# Designing a nanobody against a DUF1465 family protein

The target is a DUF1465 family protein from Polymorphobacter: MLKNMEPAETLYAEAMTLAAAARAYFDPGGDGDAARARLRPASRLAVATESLRVTSRLLEIVSALIVRKAGGTPPERPRDFAPVPERMGGPGRVIVAAVRDLYMRTFAE

The starting nanobody, numbered sequentially like the target: QVQLVESGGALVQPGGSLRLSCAASGFTSPIFSVRWYRQAPGKEREWVAGMFALDGKKSYEDSVKGRFTISRDDARNTVYLQMNSLKPEDTAVYYCNVPSEESYWGQGTQVTVSS

Co-folded model of the target and the binder:
Amino acid sequence: MLKNMEPAETLYAEAMTLAAAARAYFDPGGDGDAARARLRPASRLAVATESLRVTSRLLEIVSALIVRKAGGTPPERPRDFAPVPERMGGPGRVIVAAVRDLYMRTFAE
Amino acid sequence: QVQLVESGGALVQPGGSLRLSCAASGFTSPIFSVRWYRQAPGKEREWVAGMFALDGKKSYEDSVKGRFTISRDDARNTVYLQMNSLKPEDTAVYYCNVPSEESYWGQGTQVTVSS
Repeated sequence: MLKNMEPAETLYAEAMTLAAAARAYFDPGGDGDAARARLRPASRLAVATESLRVTSRLLEIVSALIVRKAGGTPPERPRDFAPVPERMGGPGRVIVAAVRDLYMRTFAE
Repeated sequence: QVQLVESGGALVQPGGSLRLSCAASGFTSPIFSVRWYRQAPGKEREWVAGMFALDGKKSYEDSVKGRFTISRDDARNTVYLQMNSLKPEDTAVYYCNVPSEESYWGQGTQVTVSS
């Protein structure tokens, strides 16, 4: 259906920007520590789960782009997004949404 | 209700310029990327340019680099494609696209480059 998809180099650069932003915010010692410290355990778990999904999705994006650069076709991925945790801090929500956007653009059917 | 409306397409001579607009409305989530595609008669729709809002980076298909510029006006929720040094091979219907969780497309605007 679509010809001349976005260049893999462009998508890869965006993935690297988001990976750096995610580490700066979600890693221990990162900018998200204060917001996370105020959460009850259930909310903290929900936020931690979603931050791990960010990492997993970025790895899938990068893997798919490597396959495309080698001339292959990456496997299709289901679009399966749970709601973003309500107690996730604003910058975290931006990172999650941006990664989901890049994921959809990488695995467009 | 999400809508994307392209405008600004016209008939121009080779070497001329046009600015296309894509007005977005009805989105409840932030828009993180906007892309322009084009479709010439009898051809598949092809990617032309894109913009990623988080870092402001812009990207272009090789044949339009240096001639086309994508830009954004957040206040008007509108994205532009400035097209300079137009060539007959740029003749196409131009579409804007917001990939979001559901891919949204406009109806398109016709650009014709002819002497």

All structures and binding outcomes here are computed, not measured.

## Glutamate 101 to glutamine

What happens when this CDR3 residue loses its charge? The variant is about level with the starting design, which remains the reference. Binder Glu101 touches target Phe81 and forms a salt bridge with target Arg100. Glutamine instead hydrogen-bonds to target Asp80 and the Phe81 backbone, perhaps an even trade.

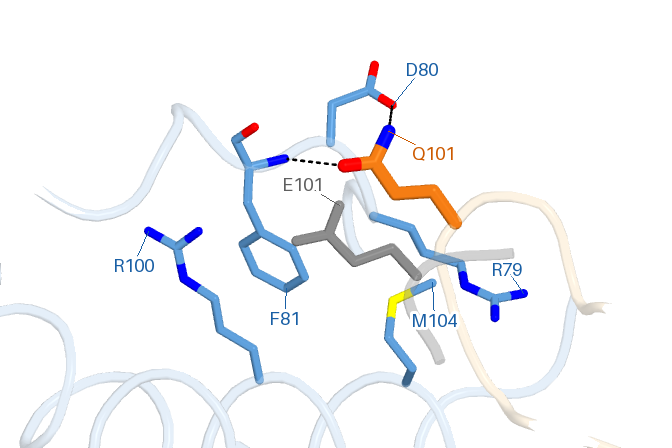
Glutamate 101 to glutamine near target Asp80, Phe81 and Arg100, with the old side chain gray, the new one orange and target residues blue. Here and below, any dashes link polar atoms that lie close in one sampled model; the text follows the consensus of the predictions, so the two can differ.

## Serine 33 to tyrosine, phenylalanine 52 to tyrosine, serine 59 to tryptophan

Is there room for larger aromatics in CDR1 and CDR2? Predicted binding is much weaker. In the reference, binder Ser33 meets target Arg105, Phe52 meets Glu14 and Leu18, and Ser59 meets Thr10. The variant has no reliable placement on the target. Crowding is plausible, but no single substitution can be blamed.

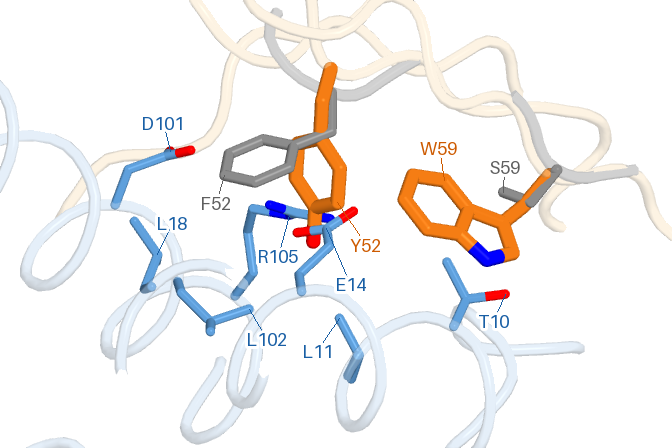
Phenylalanine 52 to tyrosine and serine 59 to tryptophan, laid onto the earlier pose near target Thr10, Glu14 and Leu18.

## Serine 33 to tryptophan, aspartate 55 to glycine, glutamate 101 to serine

How does growing a CDR1 side chain combine with trimming others in CDR2 and CDR3? The variant is far inferior by the score, and its position is uncertain. Binder Asp55 only grazes target Thr17 in the reference, and Glu101 has already proved replaceable. Bulk at position 33, shared with the previous variant, is therefore a suspect, though never tested alone.

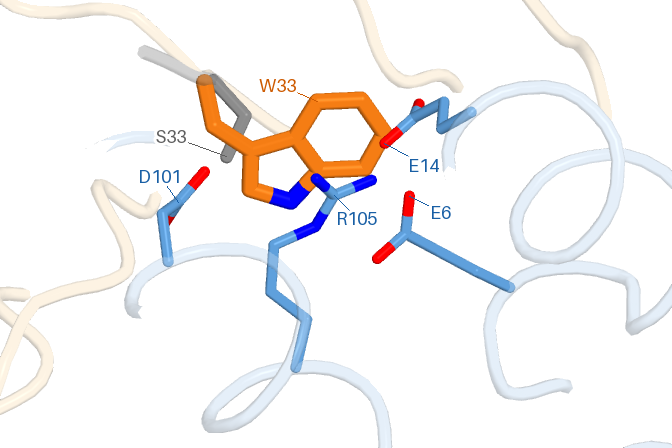
Serine 33 to tryptophan, laid onto the earlier pose near target Asp101 and Arg105.

## Proline 99 to arginine

What does a positive charge do here in CDR3? The modelled interaction gets stronger, and this variant becomes the reference. Binder Pro99 rests against target Asp101 and Arg105. Arginine keeps the Asp101 contact and adds a salt bridge to it. Binder Glu101 also switches partners, from target Arg100 to Arg93. The gain may come from charge pairing, or from freeing the loop of proline's rigid ring.

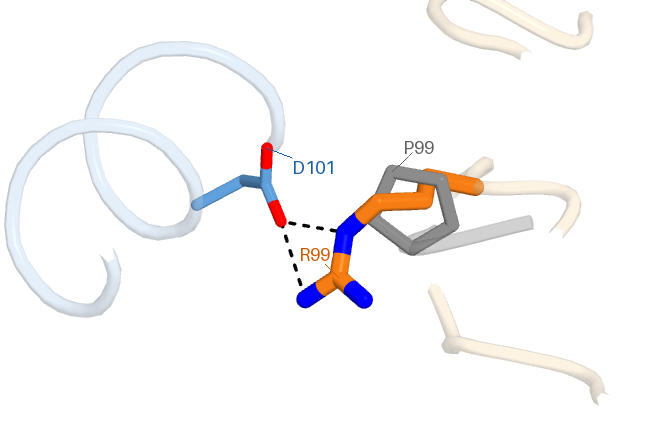
Proline 99 to arginine beside target Asp101, with the old binder laid onto the new pose.

## Serine 59 to aspartate, arginine 99 to lysine, glutamate 101 to proline

How do a CDR2 acid and a reworked CDR3 fare together? The modelled interface deteriorates sharply, leaving no dependable pose. Lysine keeps the charge that pairs with target Asp101, but has less reach. Proline cannot bridge to target Arg93 and constrains the backbone, while aspartate adds charge where serine brushes target Thr10. Any of these could contribute.

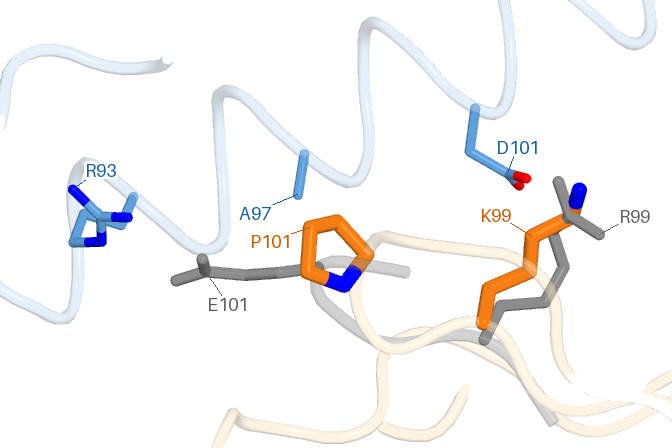
Arginine 99 to lysine and glutamate 101 to proline, laid onto the earlier pose near target Arg93 and Asp101.

## Phenylalanine 52 to leucine

What if this CDR2 ring becomes a smaller hydrophobic group? The variant is predicted to bind more tightly and takes over as the reference. Binder Phe52 covers target Glu14, Thr17 and Leu18, whereas leucine keeps only Glu14 and Thr17. Binder Phe32 now reaches Glu14 and Leu18, leaving target Ala97 and Asp101. Leucine seems to make room for this neighboring ring while still packing against the helix.

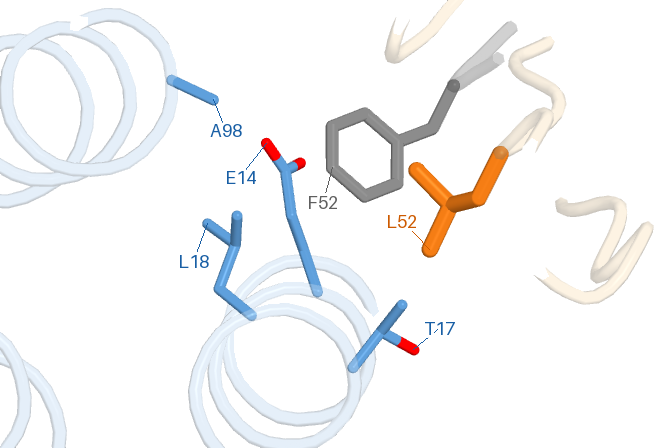
Phenylalanine 52 to leucine beside target Glu14, Thr17 and Leu18.

## Proline 30 to tyrosine

Does an aromatic ring suit this CDR1 position? Predicted binding is far weaker. Binder Pro30 hardly reaches target Val94, and tyrosine packs against it, so the contacts do not explain the loss. Added contact need not mean a better design.

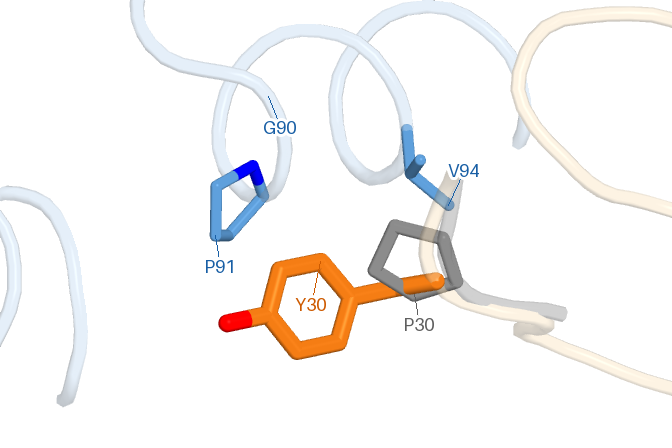
Proline 30 to tyrosine near target Gly90, Pro91 and Val94.

## Serine 29 to phenylalanine, aspartate 55 to asparagine, arginine 99 to valine

What comes of a substitution in every CDR? The variant is superior by the score, and all its substitutions carry forward. Binder Ser29 only skims target Val94, while phenylalanine lies against Gly90 and Arg93. Glycine, lacking a side chain, can leave room for a flat ring. Binder Asn55 preserves the aspartate's hydrogen bond to target Thr17.

Binder Val99 still packs against target Ala98 and Asp101 but gives up the salt bridge, so that charge pair is dispensable here. Binder Ser103 gains a hydrogen bond to Asp101, and binder Glu101 lets go of Arg93. Credit belongs to the combination.

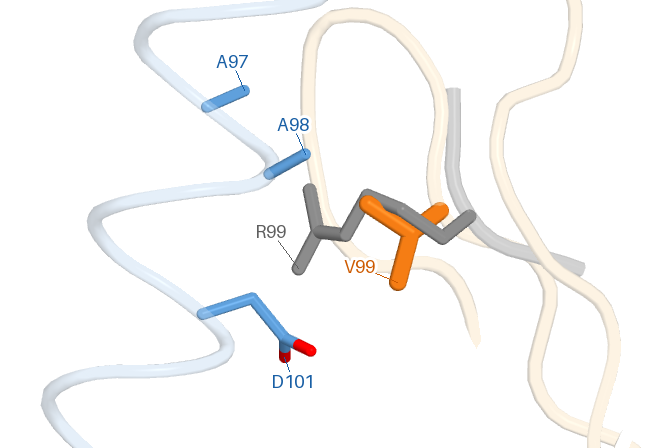
Arginine 99 to valine beside target Ala97, Ala98 and Asp101.

## Arginine 35 to histidine

Can histidine stand in for this CDR1 arginine? The modelled interaction gets much weaker, with no trustworthy pose. Binder Arg35 forms a salt bridge with target Asp101, despite lying near the like-charged Arg105. Histidine is shorter and mostly neutral, so it probably cannot maintain that pairing.

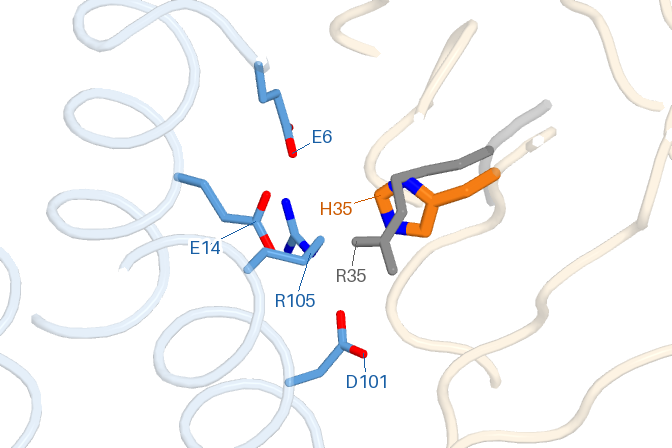
Arginine 35 to histidine near target Glu6, Glu14, Asp101 and Arg105.

## Proline 30 to lysine, alanine 53 to valine, leucine 54 to serine

Do substitutions at the margins of CDR1 and CDR2 matter? The modelled interface improves, making this the new reference. Binder Lys30 only grazes target Val94, as proline does. Position 53 has no lasting target contact with either side chain, and Ser54 loosens leucine's packing against target Thr17.

The gains appear elsewhere: binder Phe29 reaches target Val94, and binder Arg35 adds salt bridges to target Glu6 and Glu14. The loops may be settling differently, though the responsible substitution is unknown.

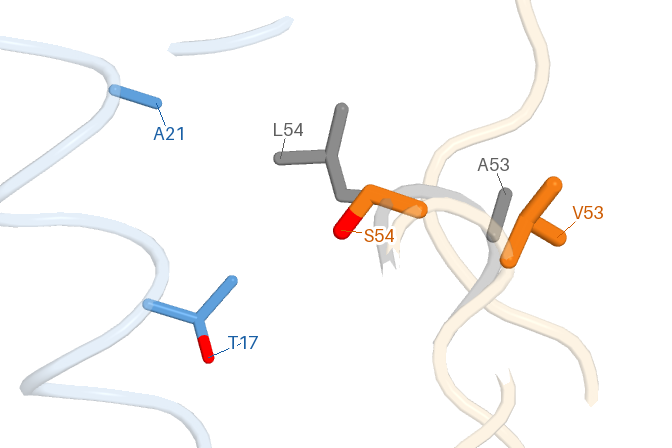
Leucine 54 to serine and alanine 53 to valine near target Thr17 and Ala21.

## Phenylalanine 32 to leucine, arginine 35 to tyrosine, leucine 52 to valine

What follows from recasting these central CDR1 and CDR2 residues? The variant is predicted to bind far more weakly, and it adopts a different pose. Binder Leu32 retains target Thr17 and Leu18 but loses Glu14 and Ala98. Binder Tyr35 trades arginine's salt bridges for packing on target Pro91 and Val94 and a hydrogen bond to the Pro91 backbone. Binder Val52 leaves target Glu14 and Thr17 for Val94 and Ala98. Losing the charged anchor may contribute, but the effects cannot be separated.

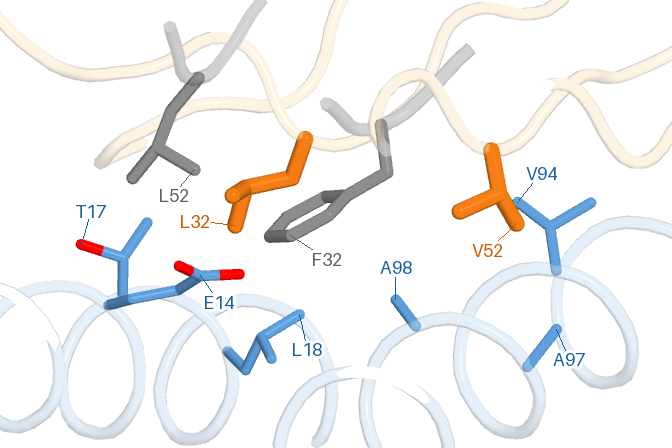
Phenylalanine 32 to leucine and leucine 52 to valine near target Glu14, Thr17, Leu18, Val94 and Ala98.

## Asparagine 55 to arginine

Does a longer, charged side chain matter here in CDR2? Predicted binding is essentially unchanged, and the reference stands. Binder Asn55 by now only brushes target Thr17. Arginine packs against it but finds no charged partner, which may be why the extra contact counts for little.

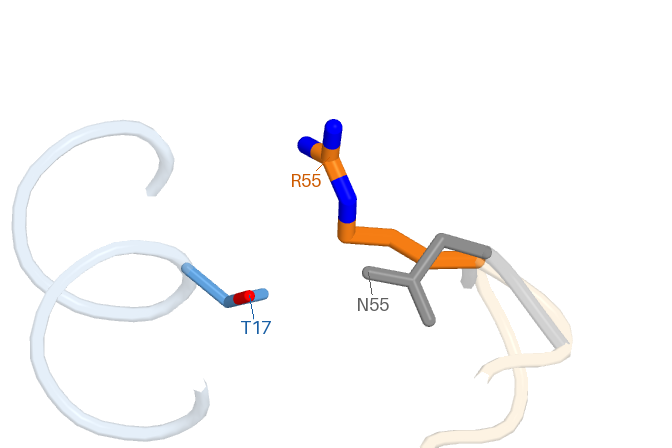
Asparagine 55 to arginine beside target Thr17.

## Lysine 57 to glutamine

What is this CDR2 charge worth? The variant is roughly tied by the score, so lysine stays. Both side chains make only glancing contact with target Ala13, suggesting that the position contributes little directly.

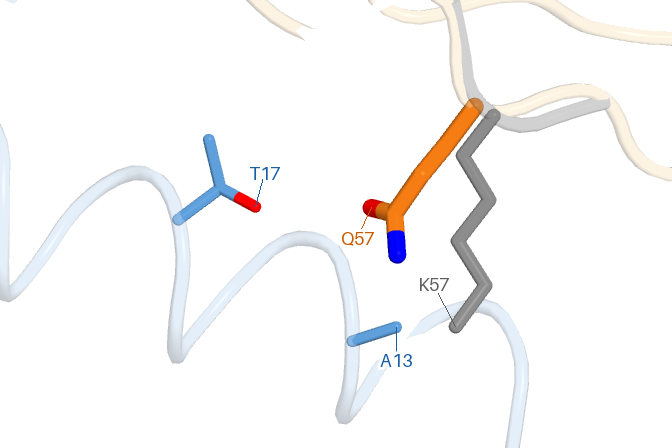
Lysine 57 to glutamine near target Ala13 and Thr17.

## Serine 100 to histidine

How does a ring fare at this CDR3 position? The modelled interface deteriorates markedly. Binder Ser100 sits lightly against target Val94, Ala97 and Ala98. Histidine packs on Val94, while binder Phe29 loses both Val94 and Arg93, and binder Glu101 regains its salt bridge to Arg93. Histidine appears to displace the phenylalanine, at a cost the salt bridge does not repay.

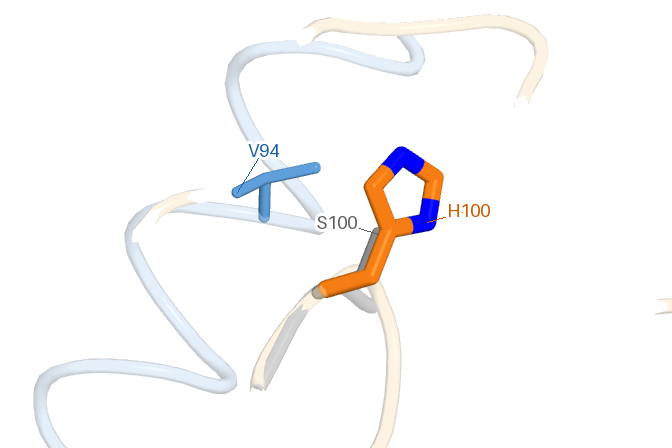
Serine 100 to histidine beside target Val94.

## Leucine 52 to lysine, lysine 57 to tyrosine, serine 103 to asparagine

What if CDR2's positive charge moves toward target Glu14, alongside a CDR3 substitution? Predicted binding is much weaker, and no pose is convincing. Lysine replaces the leucine that packs on Glu14 and Thr17, tyrosine adds bulk near target Ala13, and asparagine alters the side chain that hydrogen-bonds to target Asp101. The cause is unresolved, but a nearby acid evidently does not guarantee that an added lysine pays off.

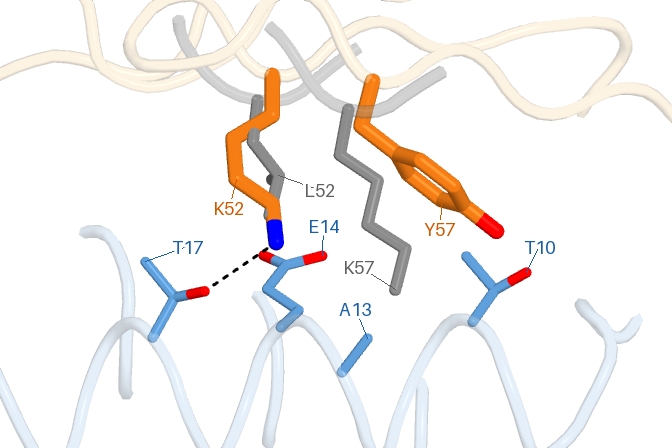
Leucine 52 to lysine and lysine 57 to tyrosine near target Ala13, Glu14 and Thr17.

## Arginine 35 to leucine

Could a hydrophobic side chain serve at this CDR1 position? The variant is far inferior by the score and finds no settled placement. Binder Arg35 bridges to target Glu6, Glu14 and Asp101, and leucine can pair with none of them. Together with the histidine result, this suggests that a long, positive side chain anchors the interface.

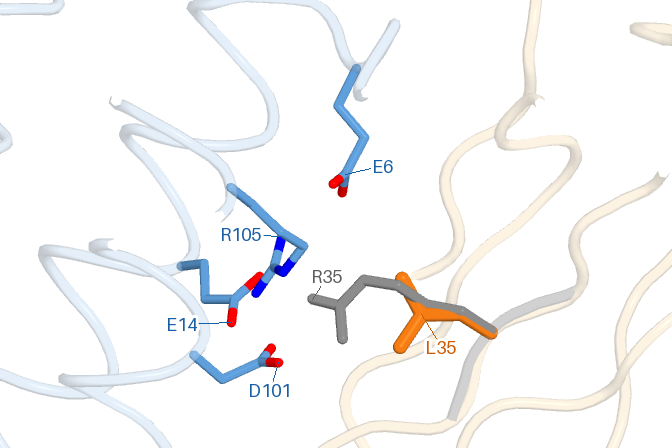
Arginine 35 to leucine, laid onto the earlier pose near target Glu6, Glu14, Asp101 and Arg105.

## What this target wants from a binder

The best design carries Phe29, Lys30, Leu52, Val53, Ser54, Asn55 and Val99. It is predicted to bind far more tightly than the starting nanobody, with a confidently modelled interface.

Its sequence is: QVQLVESGGALVQPGGSLRLSCAASGFTFKIFSVRWYRQAPGKEREWVAGMLVSNGKKSYEDSVKGRFTISRDDARNTVYLQMNSLKPEDTAVYYCNVVSEESYWGQGTQVTVSS

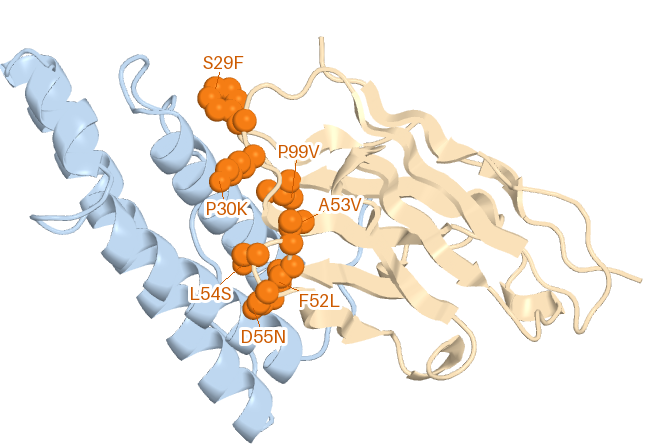
The final complex, with the target pale blue, the binder pale orange and side chains that differ from the start as orange spheres.

The predictions favor arginine at binder position 35, facing target Glu6, Glu14 and Asp101. Around it they favor hydrophobic packing: binder Phe32 against target Glu14, Thr17, Leu18 and Ala98, and leucine over phenylalanine at 52. Binder Phe29 over target Gly90, Arg93 and Val94, and Val99 against Ala98 and Asp101, also fit, although both arrive as part of a group.

The favored design also keeps framework Trp47 on target Glu6 and Pro7, Ser59 on Thr10, and Ser103 hydrogen-bonded to Asp101. Binder positions 55 and 57 tolerate the polar alternatives tried singly.

The predictions argue against replacing binder Arg35, and against tyrosine at 30 or histidine at 100. Large aromatics at 33 are also suspect, on evidence from combined substitutions only.